# Changing the loops of a nanobody against the flagellar chaperone FliS

Target, the flagellar secretion chaperone FliS from Chromatiales: MRANPYAQYQSIDLEAKVESASPHGLIGMLYEGFLTRVAQAKAAMLAGNFEQKGINVTKAHNILGGLKDGLNPEHSPELAERLGELYDYCQRRLLDASAQRDAEGFDEVASLIRDIKEAWDAIEPEVAQMAQAS

Starting nanobody (VHH): QLQLVETGGGLVKPGGSLRLSCVVSGFKLSRYAMAWVRQAPGKELEWVSSILSTANRTYYEDSVKGRFTISTDNAKNTLYLQMSSLKPEDTAVYYCARALKLPPSGNADHWGQGTQVTVSS

Computed backbone of the complex, before any changes:
Amino acid sequence: MRANPYAQYQSIDLEAKVESASPHGLIGMLYEGFLTRVAQAKAAMLAGNFEQKGINVTKAHNILGGLKDGLNPEHSPELAERLGELYDYCQRRLLDASAQRDAEGFDEVASLIRDIKEAWDAIEPEVAQMAQAS
Amino acid sequence: QLQLVETGGGLVKPGGSLRLSCVVSGFKLSRYAMAWVRQAPGKELEWVSSILSTANRTYYEDSVKGRFTISTDNAKNTLYLQMSSLKPEDTAVYYCARALKLPPSGNADHWGQGTQVTVSS
Repeated sequence: MRANPYAQYQSIDLEAKVESASPHGLIGMLYEGFLTRVAQAKAAMLAGNFEQKGINVTKAHNILGGLKDGLNPEHSPELAERLGELYDYCQRRLLDASAQRDAEGFDEVASLIRDIKEAWDAIEPEVAQMAQAS
Repeated sequence: QLQLVETGGGLVKPGGSLRLSCVVSGFKLSRYAMAWVRQAPGKELEWVSSILSTANRTYYEDSVKGRFTISTDNAKNTLYLQMSSLKPEDTAVYYCARALKLPPSGNADHWGQGTQVTVSS
């Protein structure tokens, strides 16, 4: 696959991947990673694999922790407070859903974060950088 | 030390309006799902409405949709239920509750003492 005739196409793909790792794109990947981990936790739980459920819940919880730590109230204190409170609710709900083996709880937190991800993906990268810590 | 204190109940004629308030102390209501639950005489508890204010999500039981509005004033740590077009079947004790989940679950870990709403001619 890395023959000389294909080198030009691989270079183009690398530029696209580097561009998608902008600060706006990195936050979007954290939302996507959270949704993936919650889906994997739910699937593992329904299959009776509670060890894999626990691993994926821990990883999802840590993603929310990272999102909380990355908030910058200097640019938009009300938005930072609202997002922090939502991430906190989702962390608590996620742990409770895992402990109670409550599939609806996984769906609830996924729905809440999906709403935020959709809003985030709709923002122009330059405007999104005004809301981020520098 | 958590307290939820409901006020605003009373006697009202059919078609009338009331606004219930629930003053919360010991936690920030914006960090939790909050709910109104009611109990008519001789009946089981019935979920009425829920809010997660940080997500701008509100939920209503079908029989109150379009007539009741749940809201918060986060600065005053107060939950509200604006009730309009009241019917005799809305007669109940109304409780403020801190919910563990968004609907359809009815799980709550803290409750107020309730406020009586009576709708009668």

The starting binder sits on a helical face of FliS. CDR1 meets the target's acidic Glu81, Glu85 and Asp88, along with Arg92. CDR2 covers target Leu86, Tyr89 and Leu112 and reaches Arg82, Ser111 and Asp115, while CDR3 lies against target Arg93 and Glu108. Numbering is sequential along each chain and follows no antibody scheme.

All structures and changes in binding here are computed predictions, with nothing measured at the bench.

## Design 1: R31G

R31G is predicted to bind better than the start and becomes the incumbent. In CDR1, Arg31 rests against target Glu85 and forms a salt bridge with Asp88, but also brings its positive charge near target Arg92. Gly31 keeps only the backbone hydrogen bond to Arg92. Relief from that repulsion, or a more flexible backbone, may outweigh the lost salt bridge.

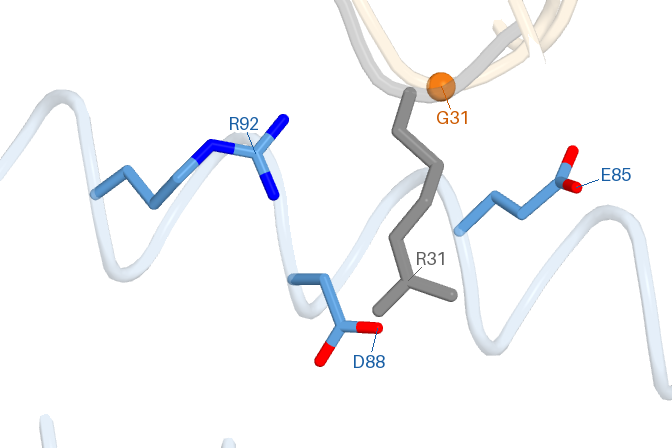
R31G, with the old side chain in gray, the new residue in orange and target Glu85, Asp88 and Arg92 in blue. In every panel, a dashed line is a polar contact in that particular model; the text follows the consensus of the predictions, so the two can differ.

## Design 2: L52V/L100H/L102H

With L52V/L100H/L102H, predicted affinity is far lower than the incumbent's. Leu52 of CDR2 normally lies against target Tyr89 and Leu112. In CDR3, Leu100 grazes target Tyr89 and Arg93, while Leu102 contacts Glu108 and makes a backbone hydrogen bond to Tyr89. The variant cannot be placed reliably, so its contacts are unknown. Shortening one leucine and making two polar plausibly removes useful hydrophobic surface.

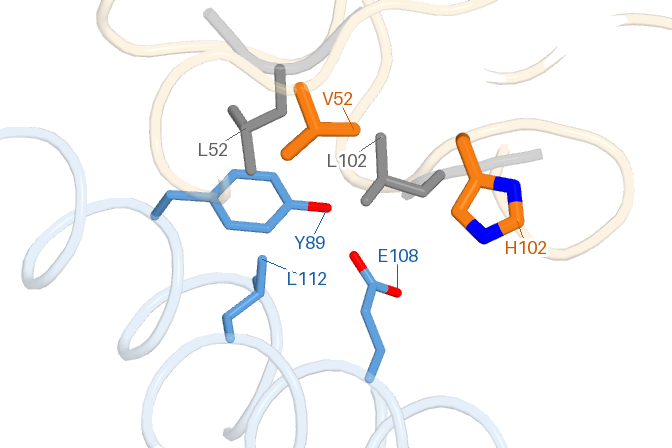
L102H and L52V overlaid on the incumbent's pose, with target Tyr89, Glu108 and Leu112.

## Design 3: G31R/N56D/G106V

G31R/N56D/G106V is predicted to be very damaging. It restores the binder's Arg31, puts an acid at Asn56, which only brushes target Arg82, and enlarges Gly106, a CDR3 residue without lasting contact. No dependable pose emerges. Undoing design 1 probably costs something, and valine might restrict the loop, but the contributions cannot be separated.

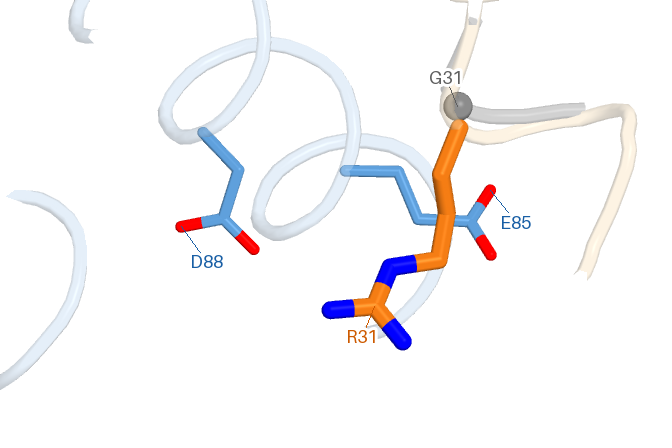
G31R superimposed on the incumbent's pose, beside target Glu85 and Asp88.

## Design 4: Y32F/L52V/R57L

Y32F/L52V/R57L is expected to be a much weaker binder. In the incumbent, Tyr32 leans on target Arg92 and Leu52 on Tyr89 and Leu112. Arg57 of CDR2 hydrogen-bonds to target Ser111, touches Leu112 and pairs with Asp115.

The variant docks differently, with Phe32 on target Ala21, Val52 skimming Leu26 and Leu30, and Leu57 on Ile63. Leucine cannot supply arginine's polar bonds, which may help explain the move.

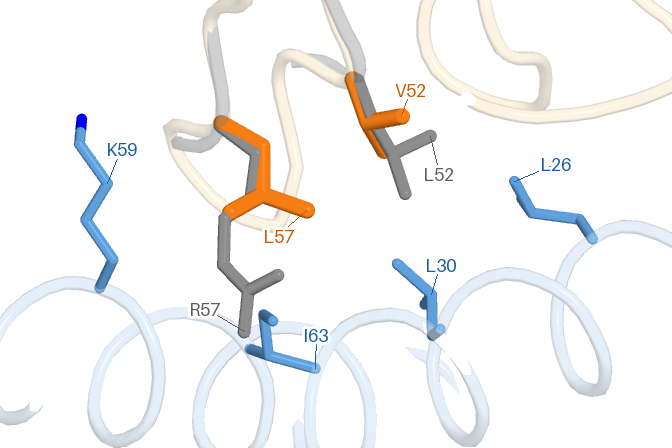
R57L and L52V with target Leu26, Leu30, Lys59 and Ile63, the old binder overlaid on the new pose.

## Design 5: S30G/G31F/T54Y

S30G/G31F/T54Y is predicted to bind far worse. It removes the binder's Ser30 hydroxyl, a partner for target Glu85, and adds rings at two small positions: Gly31, bonded to target Arg92, and Thr54, which sits against Glu85 and Leu86 and bonds to the Arg82 backbone. Crowding is a reasonable guess, though the new pose is too uncertain to confirm it.

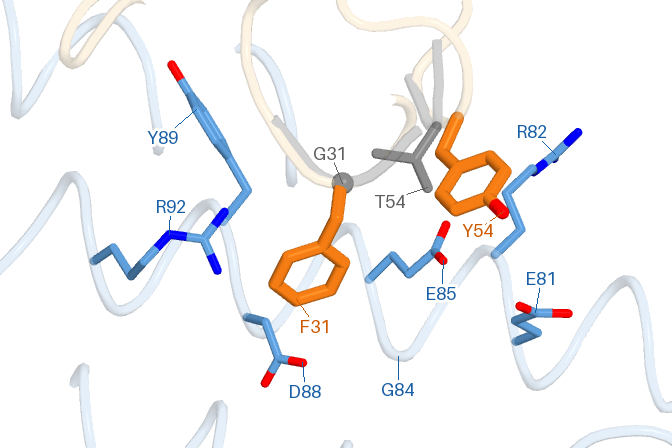
G31F and T54Y laid over the incumbent's pose, with target residues including Arg82, Glu85, Asp88 and Arg92.

## Design 6: G31R/G106I/N107D

Predicted affinity is much lower for G31R/G106I/N107D. Neither Gly106 nor Asn107 of CDR3 steadily touches the target in the incumbent, and the variant has no trustworthy placement. As in design 3, Arg31 returns alongside a branched residue at binder position 106, so repulsion from target Arg92 and an altered loop shape are both candidates.

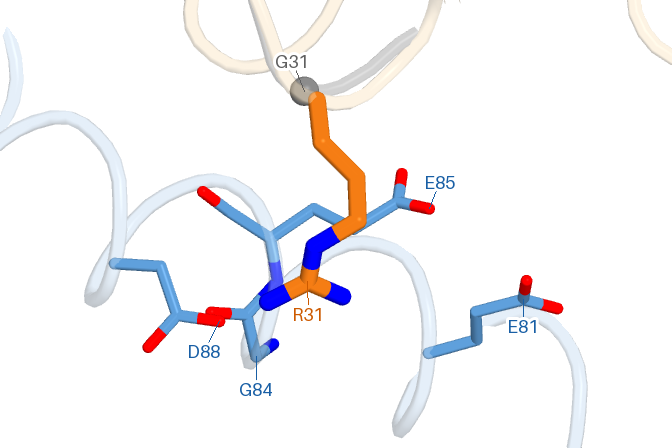
G31R placed on the incumbent's pose, near target Glu81, Gly84, Glu85 and Asp88.

## Design 7: T54V

T54V is predicted to be tolerated, with essentially no change, and the incumbent stays. Valine has threonine's shape with a methyl in place of the hydroxyl. This CDR2 residue gives up its hydrogen bond to the backbone of target Arg82 and packs against that residue instead, keeping Glu85 and Leu86. The hydroxyl appears dispensable.

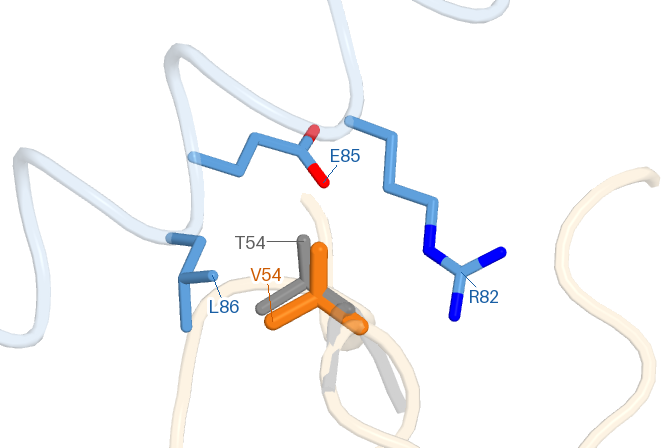
T54V among target Arg82, Glu85 and Leu86.

## Design 8: S30M/Y32L/R57K

S30M/Y32L/R57K is predicted to be very harmful. The binder loses the Ser30 hydroxyl that bonds to target Glu85 and the Tyr32 ring that rests on Arg92. Lys57 preserves a positive charge, but may not engage target Ser111 and Asp115 together as arginine's branched head does. With the pose unresolved, these explanations remain tentative.

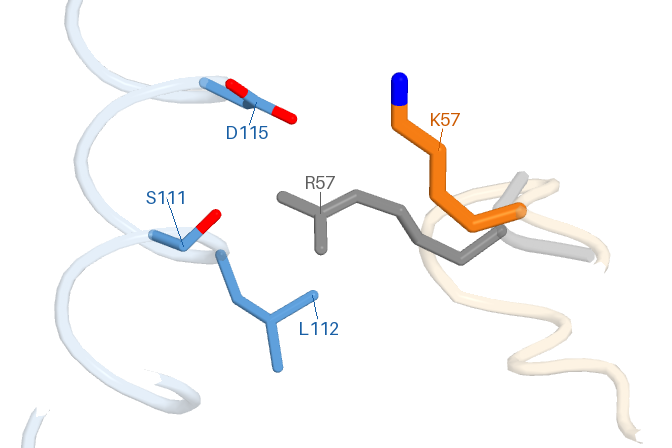
R57K overlaid on the incumbent's pose, with target Ser111, Leu112 and Asp115.

## Design 9: S30R/T54V/P103R

Predicted affinity is higher with S30R/T54V/P103R, and all three changes join R31G in the incumbent. Where the binder's Ser30 offers a hydrogen bond to target Glu85, Arg30 forms salt bridges with Glu78, Glu81 and Glu85 and lies along Arg82. Val54 nestles against target Arg82 and Leu86, with a backbone hydrogen bond to the former. In CDR3, Arg103 replaces a proline lacking steady contact and pairs with target Glu104.

Since T54V alone is neutral, the gain probably comes from one or both arginines reaching acidic side chains.

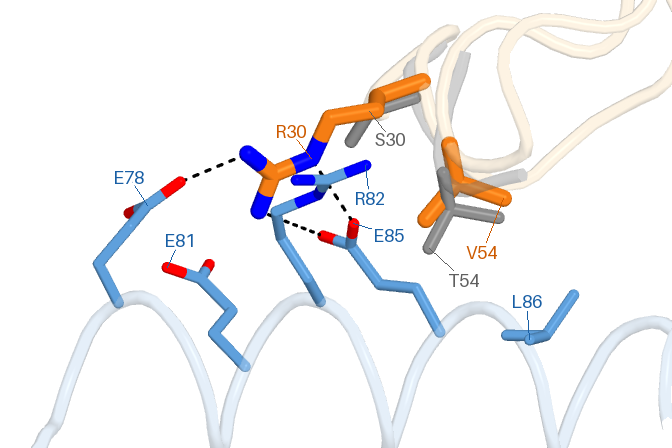
T54V and S30R with target Glu78, Glu81, Arg82, Glu85 and Leu86.

## Design 10: R30Y/Y32S/V54T

R30Y/Y32S/V54T is predicted to bind much worse than the new incumbent. The binder's Tyr30 touches target Arg82 and Glu85 but cannot replace the salt bridges, and Ser32 loses the contact with Arg92. Thr54 recovers its hydrogen bond to the target's Arg82 backbone. Because threonine and valine fare alike in design 7, the CDR1 changes are the likelier cause.

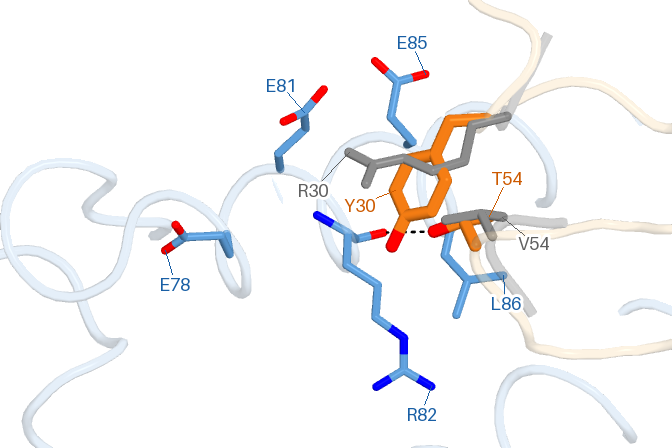
R30Y and V54T beside target Glu78, Glu81, Arg82, Glu85 and Leu86.

## Design 11: R30Q/A33K/L102N

R30Q/A33K/L102N is expected to give a far weaker binder. Gln30 merely grazes target Glu85, without arginine's salt bridges. The binder's Ala33 and Leu102 rest on target Tyr89 and Glu108 respectively, whereas Lys33 and Asn102 hold no stable contact. The pose shifts, and binder Lys101 parts from target Arg93 and Asp102. Lost charge pairing and a long lysine in alanine's place could both contribute.

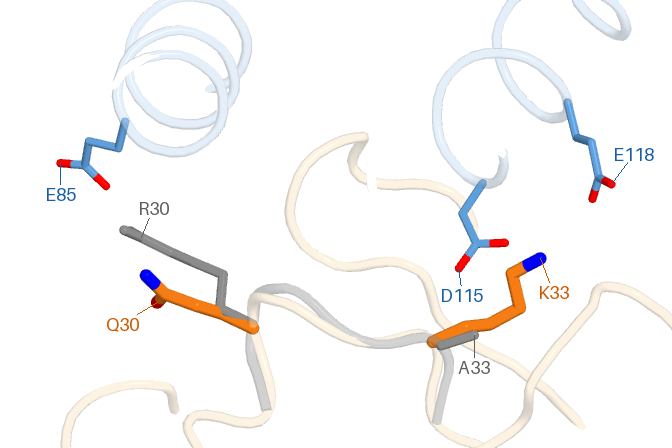
R30Q and A33K with target Glu85, Asp115 and Glu118, the old binder superimposed on the new pose.

## Design 12: G31A/N56T/L102D

G31A/N56T/L102D is predicted to be strongly damaging, although it adds contacts. The binder's Ala31 keeps the backbone bond to target Arg92 and now touches Glu85, and Thr56 turns a glancing contact with Arg82 into a hydrogen bond. Binder Asp102 makes backbone hydrogen bonds to target Tyr89 and Glu108, but sets a negative charge beside Glu108 where leucine is neutral. That repulsion may outweigh the additions, though no design tests it alone.

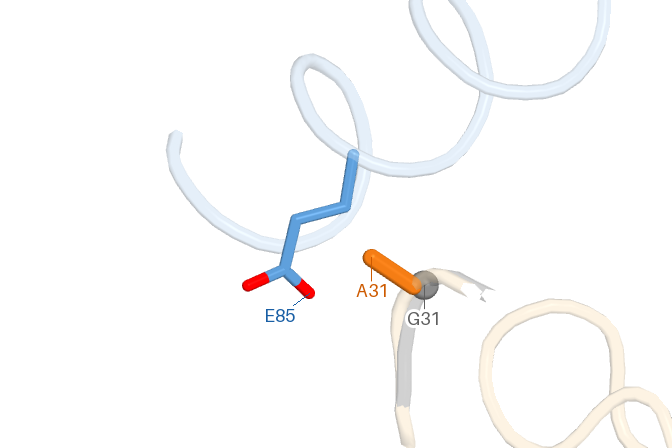
G31A next to target Glu85.

## Design 13: L100R/K101G/P104R

L100R/K101G/P104R is predicted to be advantageous, and these CDR3 changes pass into the incumbent. Arg100 settles against target Asp96, which Leu100 only brushes. Gly101 sacrifices lysine's salt bridge to Asp102, in a target loop, but also takes a positive charge away from target Arg93. The binder's Arg104 finds no steady partner. Better placement of charge may explain the gain, as may a reshaped loop.

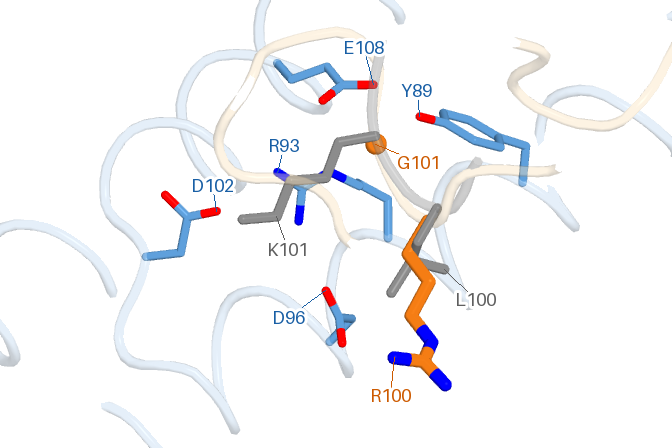
K101G and L100R with target Tyr89, Arg93, Asp96, Asp102 and Glu108.

## Design 14: L102Y

L102Y is predicted to be harmless but no real improvement, so leucine stays. The binder's Tyr102 retains the packing and backbone bond with target Glu108, extends to Tyr89 and Leu112, and adds a backbone bond to Tyr89. Elsewhere, binder Arg30 loses its salt bridge to target Glu81, perhaps offsetting the wider contact.

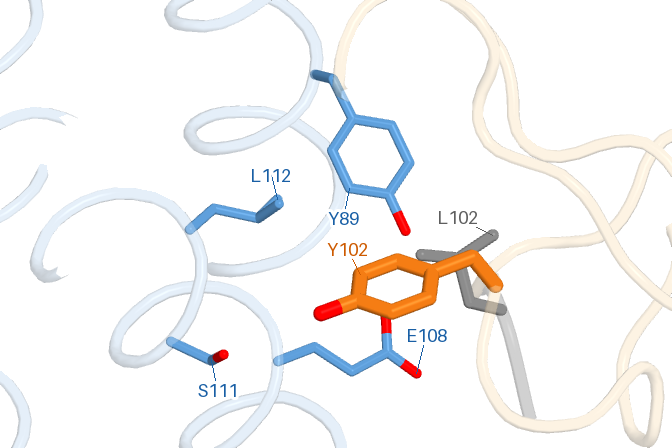
L102Y among target Tyr89, Glu108, Ser111 and Leu112.

## Design 15: R30Y/G31Q/Y32R

For R30Y/G31Q/Y32R, predicted affinity is far lower. In CDR1, Tyr30 and Gln31 both touch target Glu85, but the Arg30 salt bridges vanish, and Arg32 puts a like charge near target Arg92 in place of a packed ring. Binder Lys28 and Arg100 also lose target Glu81 and Asp96, respectively. Poorer charge matching seems to outweigh new packing by binder Val54 and Arg103.

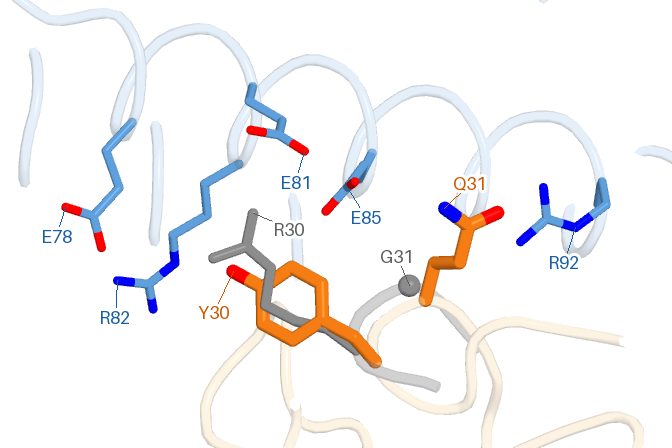
R30Y and G31Q with target Glu78, Glu81, Arg82, Glu85 and Arg92.

## The resulting design: S30R/R31G/T54V/L100R/K101G/P103R/P104R

The best overall is design 13, which also carries the changes of designs 1 and 9. It is predicted to bind far better than the start. Its confidently modelled interface also includes hydrogen bonds from binder Ser105 to target Arg93, Asp102 and Glu104.

Final sequence: QLQLVETGGGLVKPGGSLRLSCVVSGFKLRGYAMAWVRQAPGKELEWVSSILSVANRTYYEDSVKGRFTISTDNAKNTLYLQMSSLKPEDTAVYYCARARGLRRSGNADHWGQGTQVTVSS

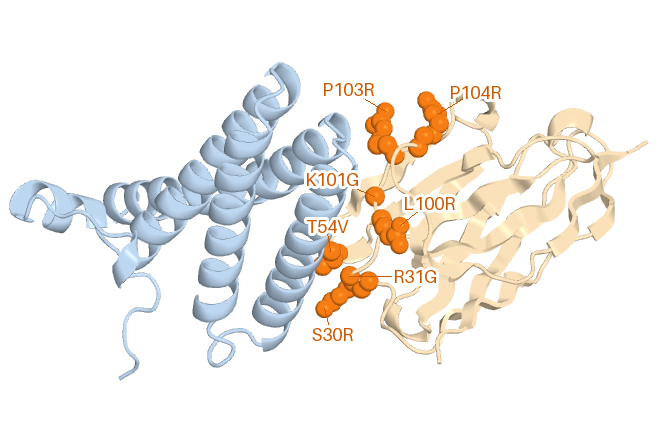
The whole final complex, with FliS in pale blue, the nanobody in pale orange and side chains that differ from the start as orange spheres.

## What this target wants

The predictions favor positive charge aimed at the target's acids, with care around its Arg92 and Arg93. In CDR1, that means Lys28 at target Glu81, Arg30 spanning Glu78, Glu81 and Glu85, and glycine over arginine at binder position 31. The ring of Tyr32 rests on target Arg92, and small Ala33 on Tyr89.

In CDR2, they favor hydrophobic Leu52 on target Tyr89 and Leu112, a compact valine or threonine at position 54 against Leu86, and Arg57 bridging to Ser111 and Asp115. In CDR3, Arg100 meets target Asp96, with Gly101 beside it, leucine or tyrosine at 102 covers target Glu108, and Ser105 supplies hydrogen bonds.

The predictions disfavor designs that replace the binder's Arg30, Tyr32, Leu52 or Arg57, add bulk at 31, 33, 54 or 106, or put aspartate, asparagine or histidine at 102. Most of these warnings come from combined changes, so each is less certain for an individual position.